# Varying a minibinder against a DUF2382 protein

The target is a DUF2382 domain-containing protein from Eubacteriales.

Target sequence: MENERQLTEYEQKEIEAAKLAKQELELSFYSPMFAGIAKDIDRAVKNSTANVYDEEFEEATIAITIKISCEEKEATKTIESGNGSNAKIAVYKAPRIKHRVTAKLVQKDTTDGDVTYTTHELVEEGGKLIAKPLQQAQISIEELEVVDQSEDKEKPESRAQMNVDEVIKNNKDELEA

Starting binder sequence: MSKDIVFEFIIKFTKDAFEDFKEKFNDEESTKDFFNGIFGKVLDGNDSLDVEDDEIIFSYSDEDFDEDFDEDEEEE

Structure prediction before any mutation:
Amino acid sequence: MENERQLTEYEQKEIEAAKLAKQELELSFYSPMFAGIAKDIDRAVKNSTANVYDEEFEEATIAITIKISCEEKEATKTIESGNGSNAKIAVYKAPRIKHRVTAKLVQKDTTDGDVTYTTHELVEEGGKLIAKPLQQAQISIEELEVVDQSEDKEKPESRAQMNVDEVIKNNKDELEA
Amino acid sequence: MSKDIVFEFIIKFTKDAFEDFKEKFNDEESTKDFFNGIFGKVLDGNDSLDVEDDEIIFSYSDEDFDEDFDEDEEEE
């Protein structure tokens, strides 16, 4: 082995942390400050694309929020002067980076329906569309046999003045989006 | 409320766009390159990115309207 002084994972992490504490760090995705963000995004993308590719889901949406702010902190600084040491409190602004990665997977379950109510007539009353029962369609067949002898009907004014196609078409248009 | 800088990215994947996104997000380095390109444009003052791809939407804000995000610091 060429690690003459073999570094454990713990020691490696301690050395990297010490190096990081001494570096000037950029606010960029190449910076160690953003390493966790890039990793979380990569994982979300891989999981989401796999789920969409396997056709378990129709689509996936990944929302990523990164917030950069300053947080005031206090630090104790030991100052040695002459024969003594003094502790001072300094207030400074530490960078704070928060992130959130949210994956939304969508299964679309579409159910279509087509129903015509032949027992009803669309009419417009007071600017509203109303489905009214046909006055003539409410007699049972057995009553029709009796009624055929008894009346002169059919003098109601037809009232088929409506826009059935517009109503049905508007509902269908919402489903196609 | 502070002068926080908030970046929001919305990526939409569909089966039709899978191959395009696969190339952009092939690994962690590709992911860094993609977002750092957008991030750099914002820092250079292009606050209205023209991303008209329905599959990728980017927004940028320095206003204080993310109180829920601030109040829930515990959610990582």
């Amino acid at each position: 082995m060429e690690n003459e002084r073999q570094l454990t994972e713990y020691e490696q992490k301690e050395i990297e942390a010490a190096k990081l504490a001494k570096q000037e760090l950029e606010l960029s995705f190449y910076s160690p400050m953003f390493a966790g963000i890039a990793k979380d995004i990569d994982r979300a993308v891989k999981n989401s694309t796999a789920n969409v590719y396997d056709e378990e889901f129709e689509e996936a949406t990944i929302a990523i929020t990164i917030k950069i702010s300053c947080e005031e902190k206090e630090a104790t600084k030991t100052i040695e002067s002459g024969n003594g040491s003094n502790a001072k409190i300094a207030v400074y602004k530490a960078p704070r980076i928060k992130h959130r990665v949210t994956a939304k997977l969508v299964q679309k379950d579409t159910t279509d329906g087509d129903v015509t109510y032949t027992t009803h007539e669309l009419v417009e009353e007071g600017g509203k569309l109303i489905a009214k029962p046909l006055q003539q369609a409410q007699i049972s067949i057995e009553e029709l046999e009796v009624v055929d002898q008894s009346e002169d009907k059919e003098k109601p004014e037809s009232r088929a003045q409506m826009n059935v196609d517009e109503v049905i078409k508007n509902n269908k248009d919402e489903l196609e989006a | 409320m502070s002068k926080d800088i908030v970046f929001e990215f919305i990526i939409k994947f569909t089966k039709d766009a899978f191959e395009d996104f696969k190339e952009k997000f092939n690994d962690e380095e590709s992911t860094k390159d993609f977002f750092n390109g957008i991030f750099g444009k914002v820092l250079d003052g292009n606050d209205s990115l023209d991303v008209e791809d329905d599959e990728i939407i980017f927004s940028y804000s320095d206003e204080d309207f993310d109180e829920d995000f601030d109040e829930d610091e515990e959610e990582e």

Every structure and outcome here comes from computer prediction, and none has been measured in an assay.

1. What does F7N do? The binder's F7 sits in its first strand and makes a backbone hydrogen bond with the target's I66. The variant underperforms the starting design in silico and has no reliable predicted placement on the target. Asparagine can make the same backbone bond, so the likelier cause is a polar, poor strand former replacing a hydrophobic, good one.

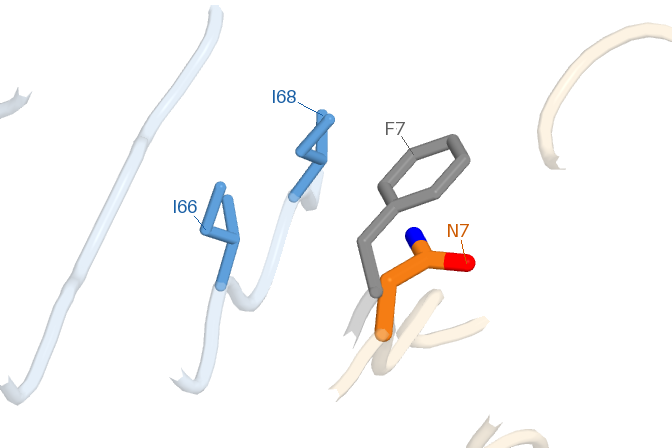
F7N beside the target's I66 and I68, with the old side chain gray, the new one orange and target residues blue. Here and below, any dashes link polar atoms that lie close in one sampled model; the text counts only contacts that most of the models share.

2. How does N36K fare? N36, in the binder's second helix, lies against the target's F29 and Y30 and hydrogen bonds to the backbone of F29. In silico, lysine underperforms, and the binder's position becomes uncertain. A long, flexible side chain probably cannot reproduce the short amide's bond to this target loop.

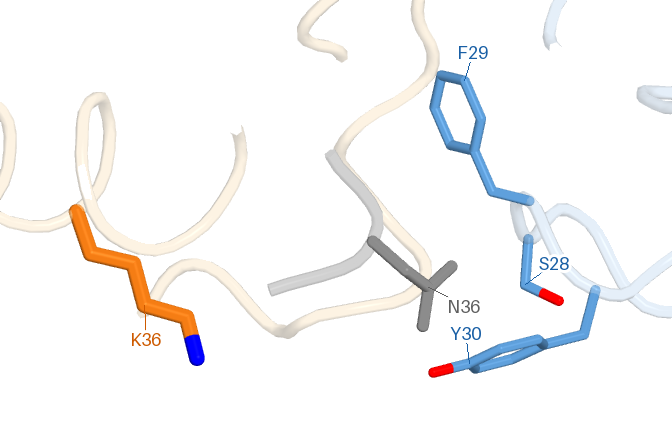
N36K laid onto the earlier design's pose, near the target's S28, F29 and Y30.

3. What comes of pairing F25Y with E73H? F25, in a binder loop, touches V45 on a target helix, while E73 in the tail has no lasting contact. The pair underperforms in silico, with no trustworthy pose. A hydroxyl may be unwelcome beside the nonpolar valine, but the two changes cannot be separated.

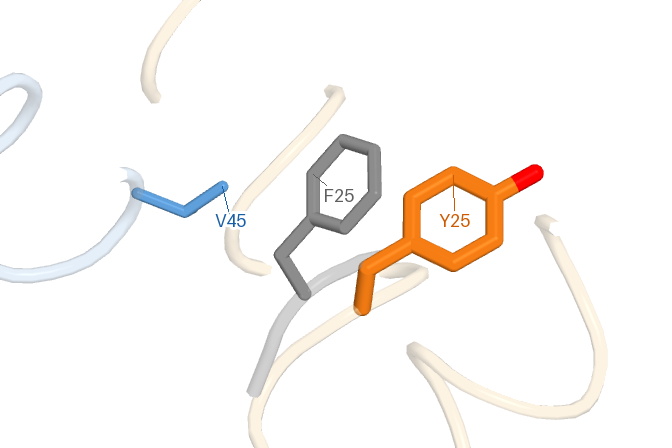
F25Y with the target's V45.

4. What about F13K with D33S? The binder's F13 rests against the target's V45, T49, A60 and I62 and shares a backbone bond with A60. Binder D33 hydrogen bonds to target Y30. This variant underperforms in silico and cannot be placed with confidence. Putting a charge into a mostly nonpolar site could explain that, as could disturbing the bond to Y30.

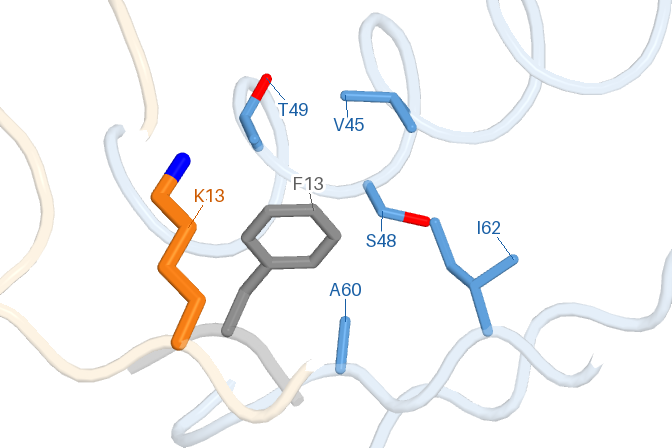
F13K laid onto the earlier design's pose, among the target's V45, S48, T49, A60 and I62.

5. How does N36L compare? Leucine is close in size to the binder's asparagine, which touches the target's F29 and Y30 and bonds to the F29 backbone. The result is underperformance in silico, again without a dependable pose. Since lysine and leucine both fall short, the amide's hydrogen bond seems to matter more than filling the space. The starting sequence remains the working design.

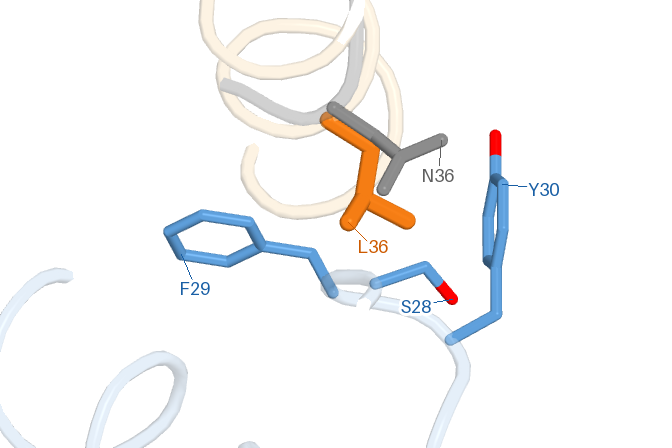
N36L laid onto the earlier design's pose, beside the target's S28, F29 and Y30.

6. What happens with I5L and F13I together? The binder's I5 pairs through its backbone with the target's I68, and F13 sits where the target's helix meets its strand, against V45, T49, A60 and I62. The variant outperforms in silico and becomes the working design. Both backbone bonds survive, and I13 now touches the target's S48 and V52. A compact, branched side chain may suit that junction better than a ring, though I5L could also contribute.

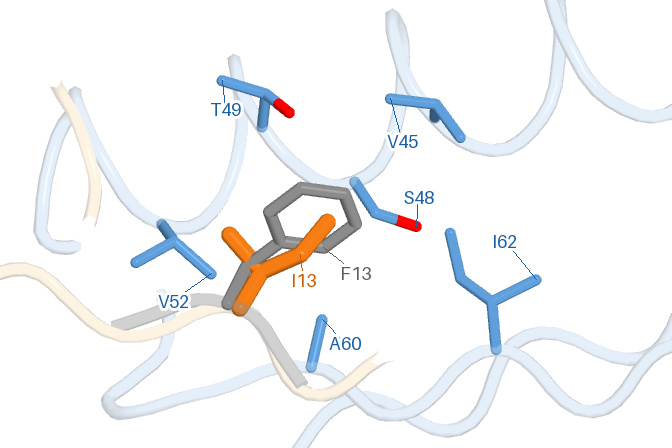
F13I among the target's V45, S48, T49, V52, A60 and I62.

7. Where do E8A, F9L, N26V and N36L lead? The binder's E8 grazes the target's I64 and T65, F9 touches I64 and pairs with its backbone, N26 brushes K46, and N36 bonds to F29. Together they underperform by a wide margin in silico, leaving the pose unresolved. N36L, already costly alone, is a natural suspect, but the other changes may add to the loss.

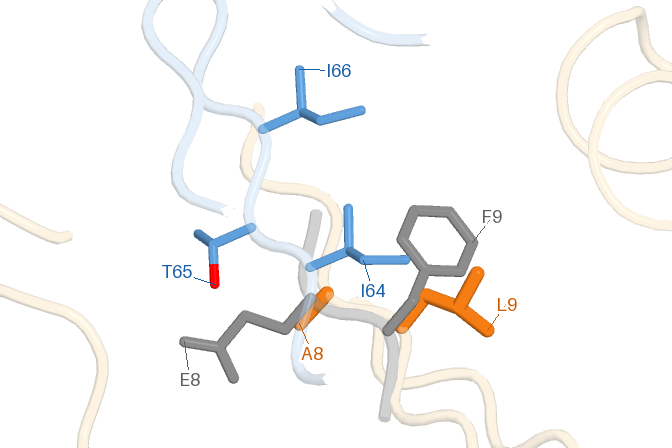
F9L and E8A beside the target's I64, T65 and I66.

8. What is the effect of D4G? D4, just before the binder's first strand, touches the target's K67 and S69 and forms a salt bridge with K67. The variant performs about the same in silico and is not kept. Glycine only skims the target's I68 and S69, and a salt bridge from binder K15 to target E55 also disappears. These charge pairs probably add little because water competes for them.

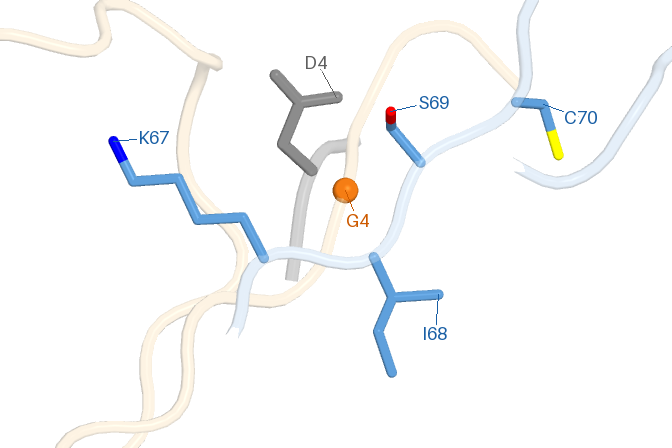
D4G near the target's K67, I68, S69 and C70.

9. How do I10V, I11M, F35R and E76R play out? The binder's I10 lightly meets the target's T61 and I62, while I11 pairs with the I62 backbone and touches I64. Binder F35 lies against target F29, I41 and I64, and E76 has no regular partner. In silico the set underperforms badly, and no credible pose emerges. Arginine in the hydrophobic site of F35 is the most plausible cause, although it is not tested alone.

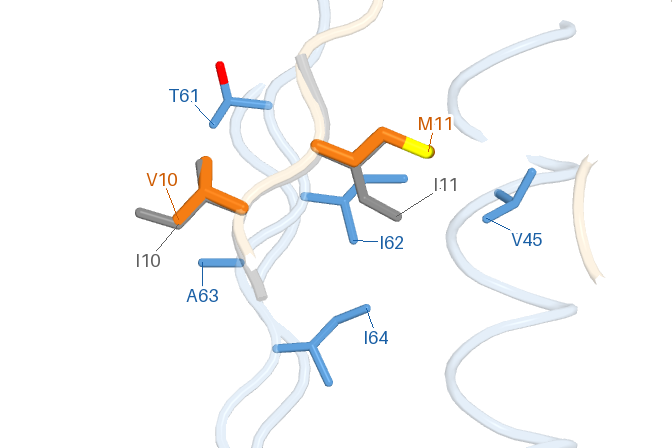
I11M and I10V with the target's V45, T61, I62, A63 and I64.

10. What does F18A bring? F18, in the binder's first helix, presses against T49 and Y53 on the target's helix. Alanine outperforms by a large margin in silico and joins the working design. A18 touches the target's V52 and Y53, binder E19 reaches Y53, and binder K15 switches its salt bridge from target E55 to E58. Despite a few contacts lost elsewhere, removing the ring seems to let the two helices settle together more comfortably.

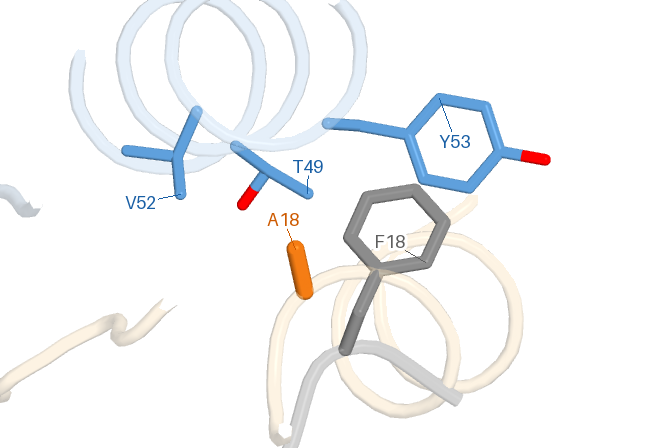
F18A facing the target's T49, V52 and Y53.

11. What follows from I13Y? The binder's I13 now contacts the target's S48, T49 and V52 and keeps its backbone bond to A60. Tyrosine underperforms in silico. It hydrogen bonds to target T49 and reaches A60 and I62, but gives up V52, while binder K15 swings back to target E55. The larger ring may partly undo the fit gained with F18A, a cost the new hydrogen bond does not appear to repay.

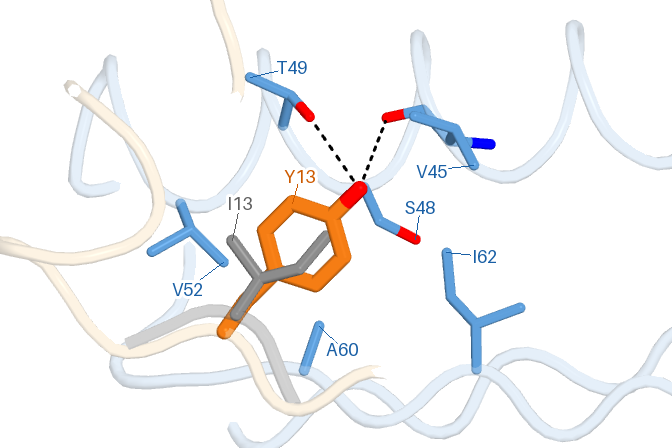
I13Y among the target's V45, S48, T49, V52, A60 and I62.

12. What does E71M do in the binder's acidic tail? E71 has no persistent partner on the target. The variant comes out roughly level in silico, so the working design stands. M71 touches the target's K98, H99 and R100, while binder F69 loses R100. The tail may simply be exchanging one loose contact for another.

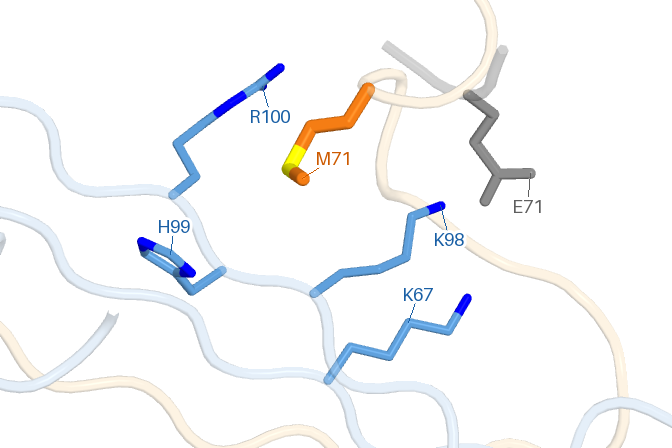
E71M near the target's K67, K98, H99 and R100.

13. How does the combination of E28A, F35Y, N36I and D70I fare? The binder's E28 lies against the target's similarly charged D42, F35 contacts F29, I41 and I64, N36 bonds to F29, and D70 grazes R100. The variant underperforms heavily in silico. A28 and I70 make no lasting contacts, Y35 shifts from target F29 and I64 toward D42 and V45, and I36 stays by F29 and Y30 without the hydrogen bond. Binder T31 also loses its bond to target D42. Disturbing the second helix's anchors probably outweighs any relief of charge repulsion, though no change is isolated.

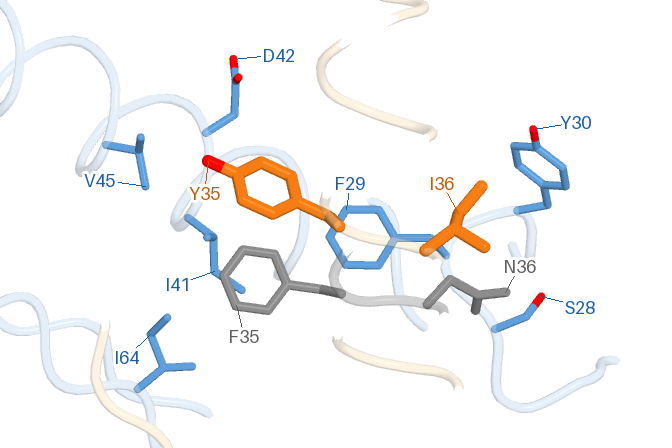
F35Y and N36I with the target's S28, F29, Y30, I41, D42, V45 and I64.

14. What about F39N alone? F39, in the binder's second helix, nestles against the target's S28, F29, F34 and I68. In silico, the change underperforms. Asparagine makes only glancing contact with target L27, S28 and F29, suggesting that a small polar group leaves this hydrophobic patch poorly covered.

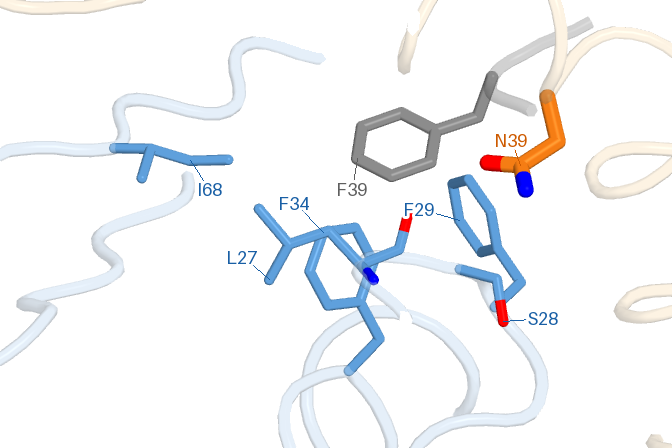
F39N near the target's L27, S28, F29, F34 and I68.

15. How does I11L compare with the working design? Here the binder's I11 contributes a backbone bond to the target's I62. Leucine outperforms it in silico and is carried forward. It keeps the bond and adds side-chain contact with I62, while binder I13 gains target A60 and I62 and binder K22 loses target Y53. Moving the branch one carbon outward apparently improves the fit with no change in size.

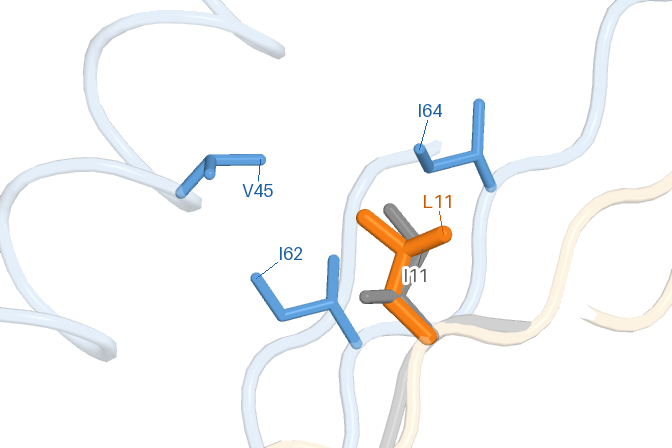
I11L with the target's V45, I62 and I64.

16. What results from F9V, I10E, F39L and F58V? The binder's F9 touches and pairs with the target's I64, I10 brushes T61 and I62, and F39 spans L27, S28, F29, F34 and I68. F58, in the binder's second strand, has no stable target contact. The group outperforms in silico, and all four changes enter the working design. V9 retains just the backbone bond, E10 rests against target T61, and L39 covers S28, F29 and F34, while V58 stays off the interface. Binder F7 and T31 gain target I66 and I41, respectively. Trimming three rings may allow a closer approach, but the credit belongs to the set.

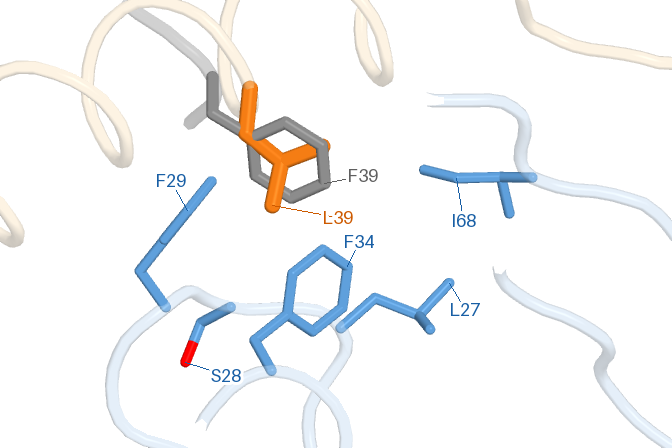
F39L beside the target's L27, S28, F29, F34 and I68.

17. Where do E8Q, I13L, N26K and K32R take the design? The binder's E8 skims the target's I64 and T65, I13 contacts S48, T49, V52, A60 and I62, N26 grazes K46, and K32 meets F29, Y30 and A38. This variant underperforms in silico. Q8 remains peripheral, R32 keeps the same partners, K26 drifts free and L13 loses target I62. Binder A18 also parts from target V52. A looser fit around position 13 is possible, but these modest shifts do not establish a cause.

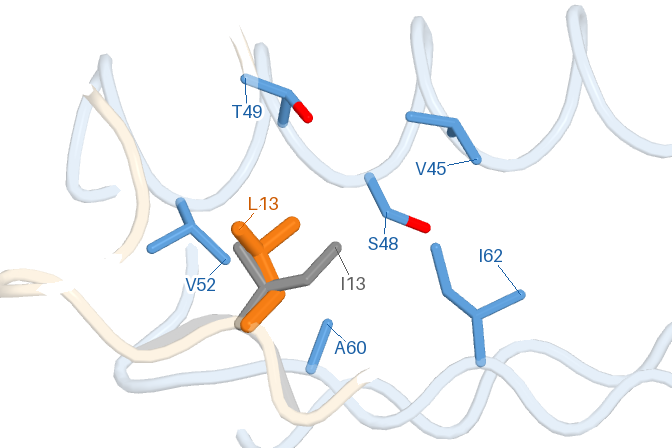
I13L among the target's V45, S48, T49, V52, A60 and I62.

18. What happens when L39F is combined with G40K? The binder's L39 touches the target's S28, F29 and F34, while G40 makes no sustained contact. The pair underperforms in silico and is set aside. F39 regains target L27 and I68, and K40 finds no partner. Elsewhere, binder V6, I13 and T31 lose target K67, A60 and I41, respectively. The ring may gain local contact at the expense of the wider fit, though lysine could also be responsible.

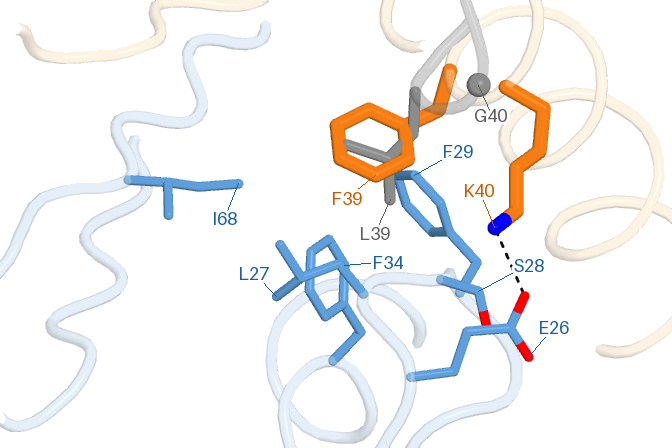
L39F and G40K with the target's E26, L27, S28, F29, F34 and I68.

The best design overall is variant 16, carrying I5L, F9V, I10E, I11L, F13I, F18A, F39L and F58V. It far outperforms the start in silico, and its interface is predicted with confidence.

Final binder sequence: MSKDLVFEVELKITKDAAEDFKEKFNDEESTKDFFNGILGKVLDGNDSLDVEDDEIIVSYSDEDFDEDFDEDEEEE

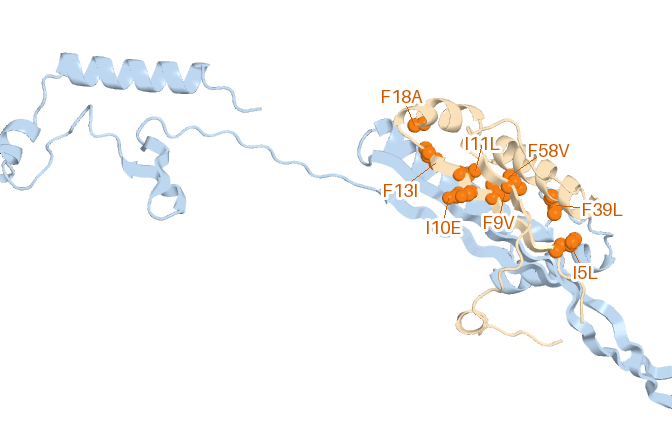
The final complex, with the target pale blue, the binder pale orange and side chains that differ from the start shown as orange spheres.

The predictions favor a binder strand that pairs with the target's backbone at I68, I66, I64, I62 and A60, using hydrophobic residues at binder positions 5, 7, 9, 11 and 13. Phenylalanine does better than asparagine at 7, leucine better than isoleucine at 11, and isoleucine better than tyrosine at 13. Next to the target's V52 and Y53, position 18 favors a small side chain, with alanine giving the clearest single gain.

In the binder's second helix, the predictions favor asparagine at 36 for its bond to the target's F29 backbone, and a hydrophobic residue at 39 to cover F29 and F34. The best design also keeps phenylalanine at 35 against the target's F29, I41 and I64, though that position is only varied alongside others. The salt bridge at binder position 4 and added contact at 71 make little predicted difference. What the predictions discourage is polar or charged side chains in the hydrophobic sites, loss of the amide at 36, and bulky rings where the binder meets the target's T49, V52 and Y53.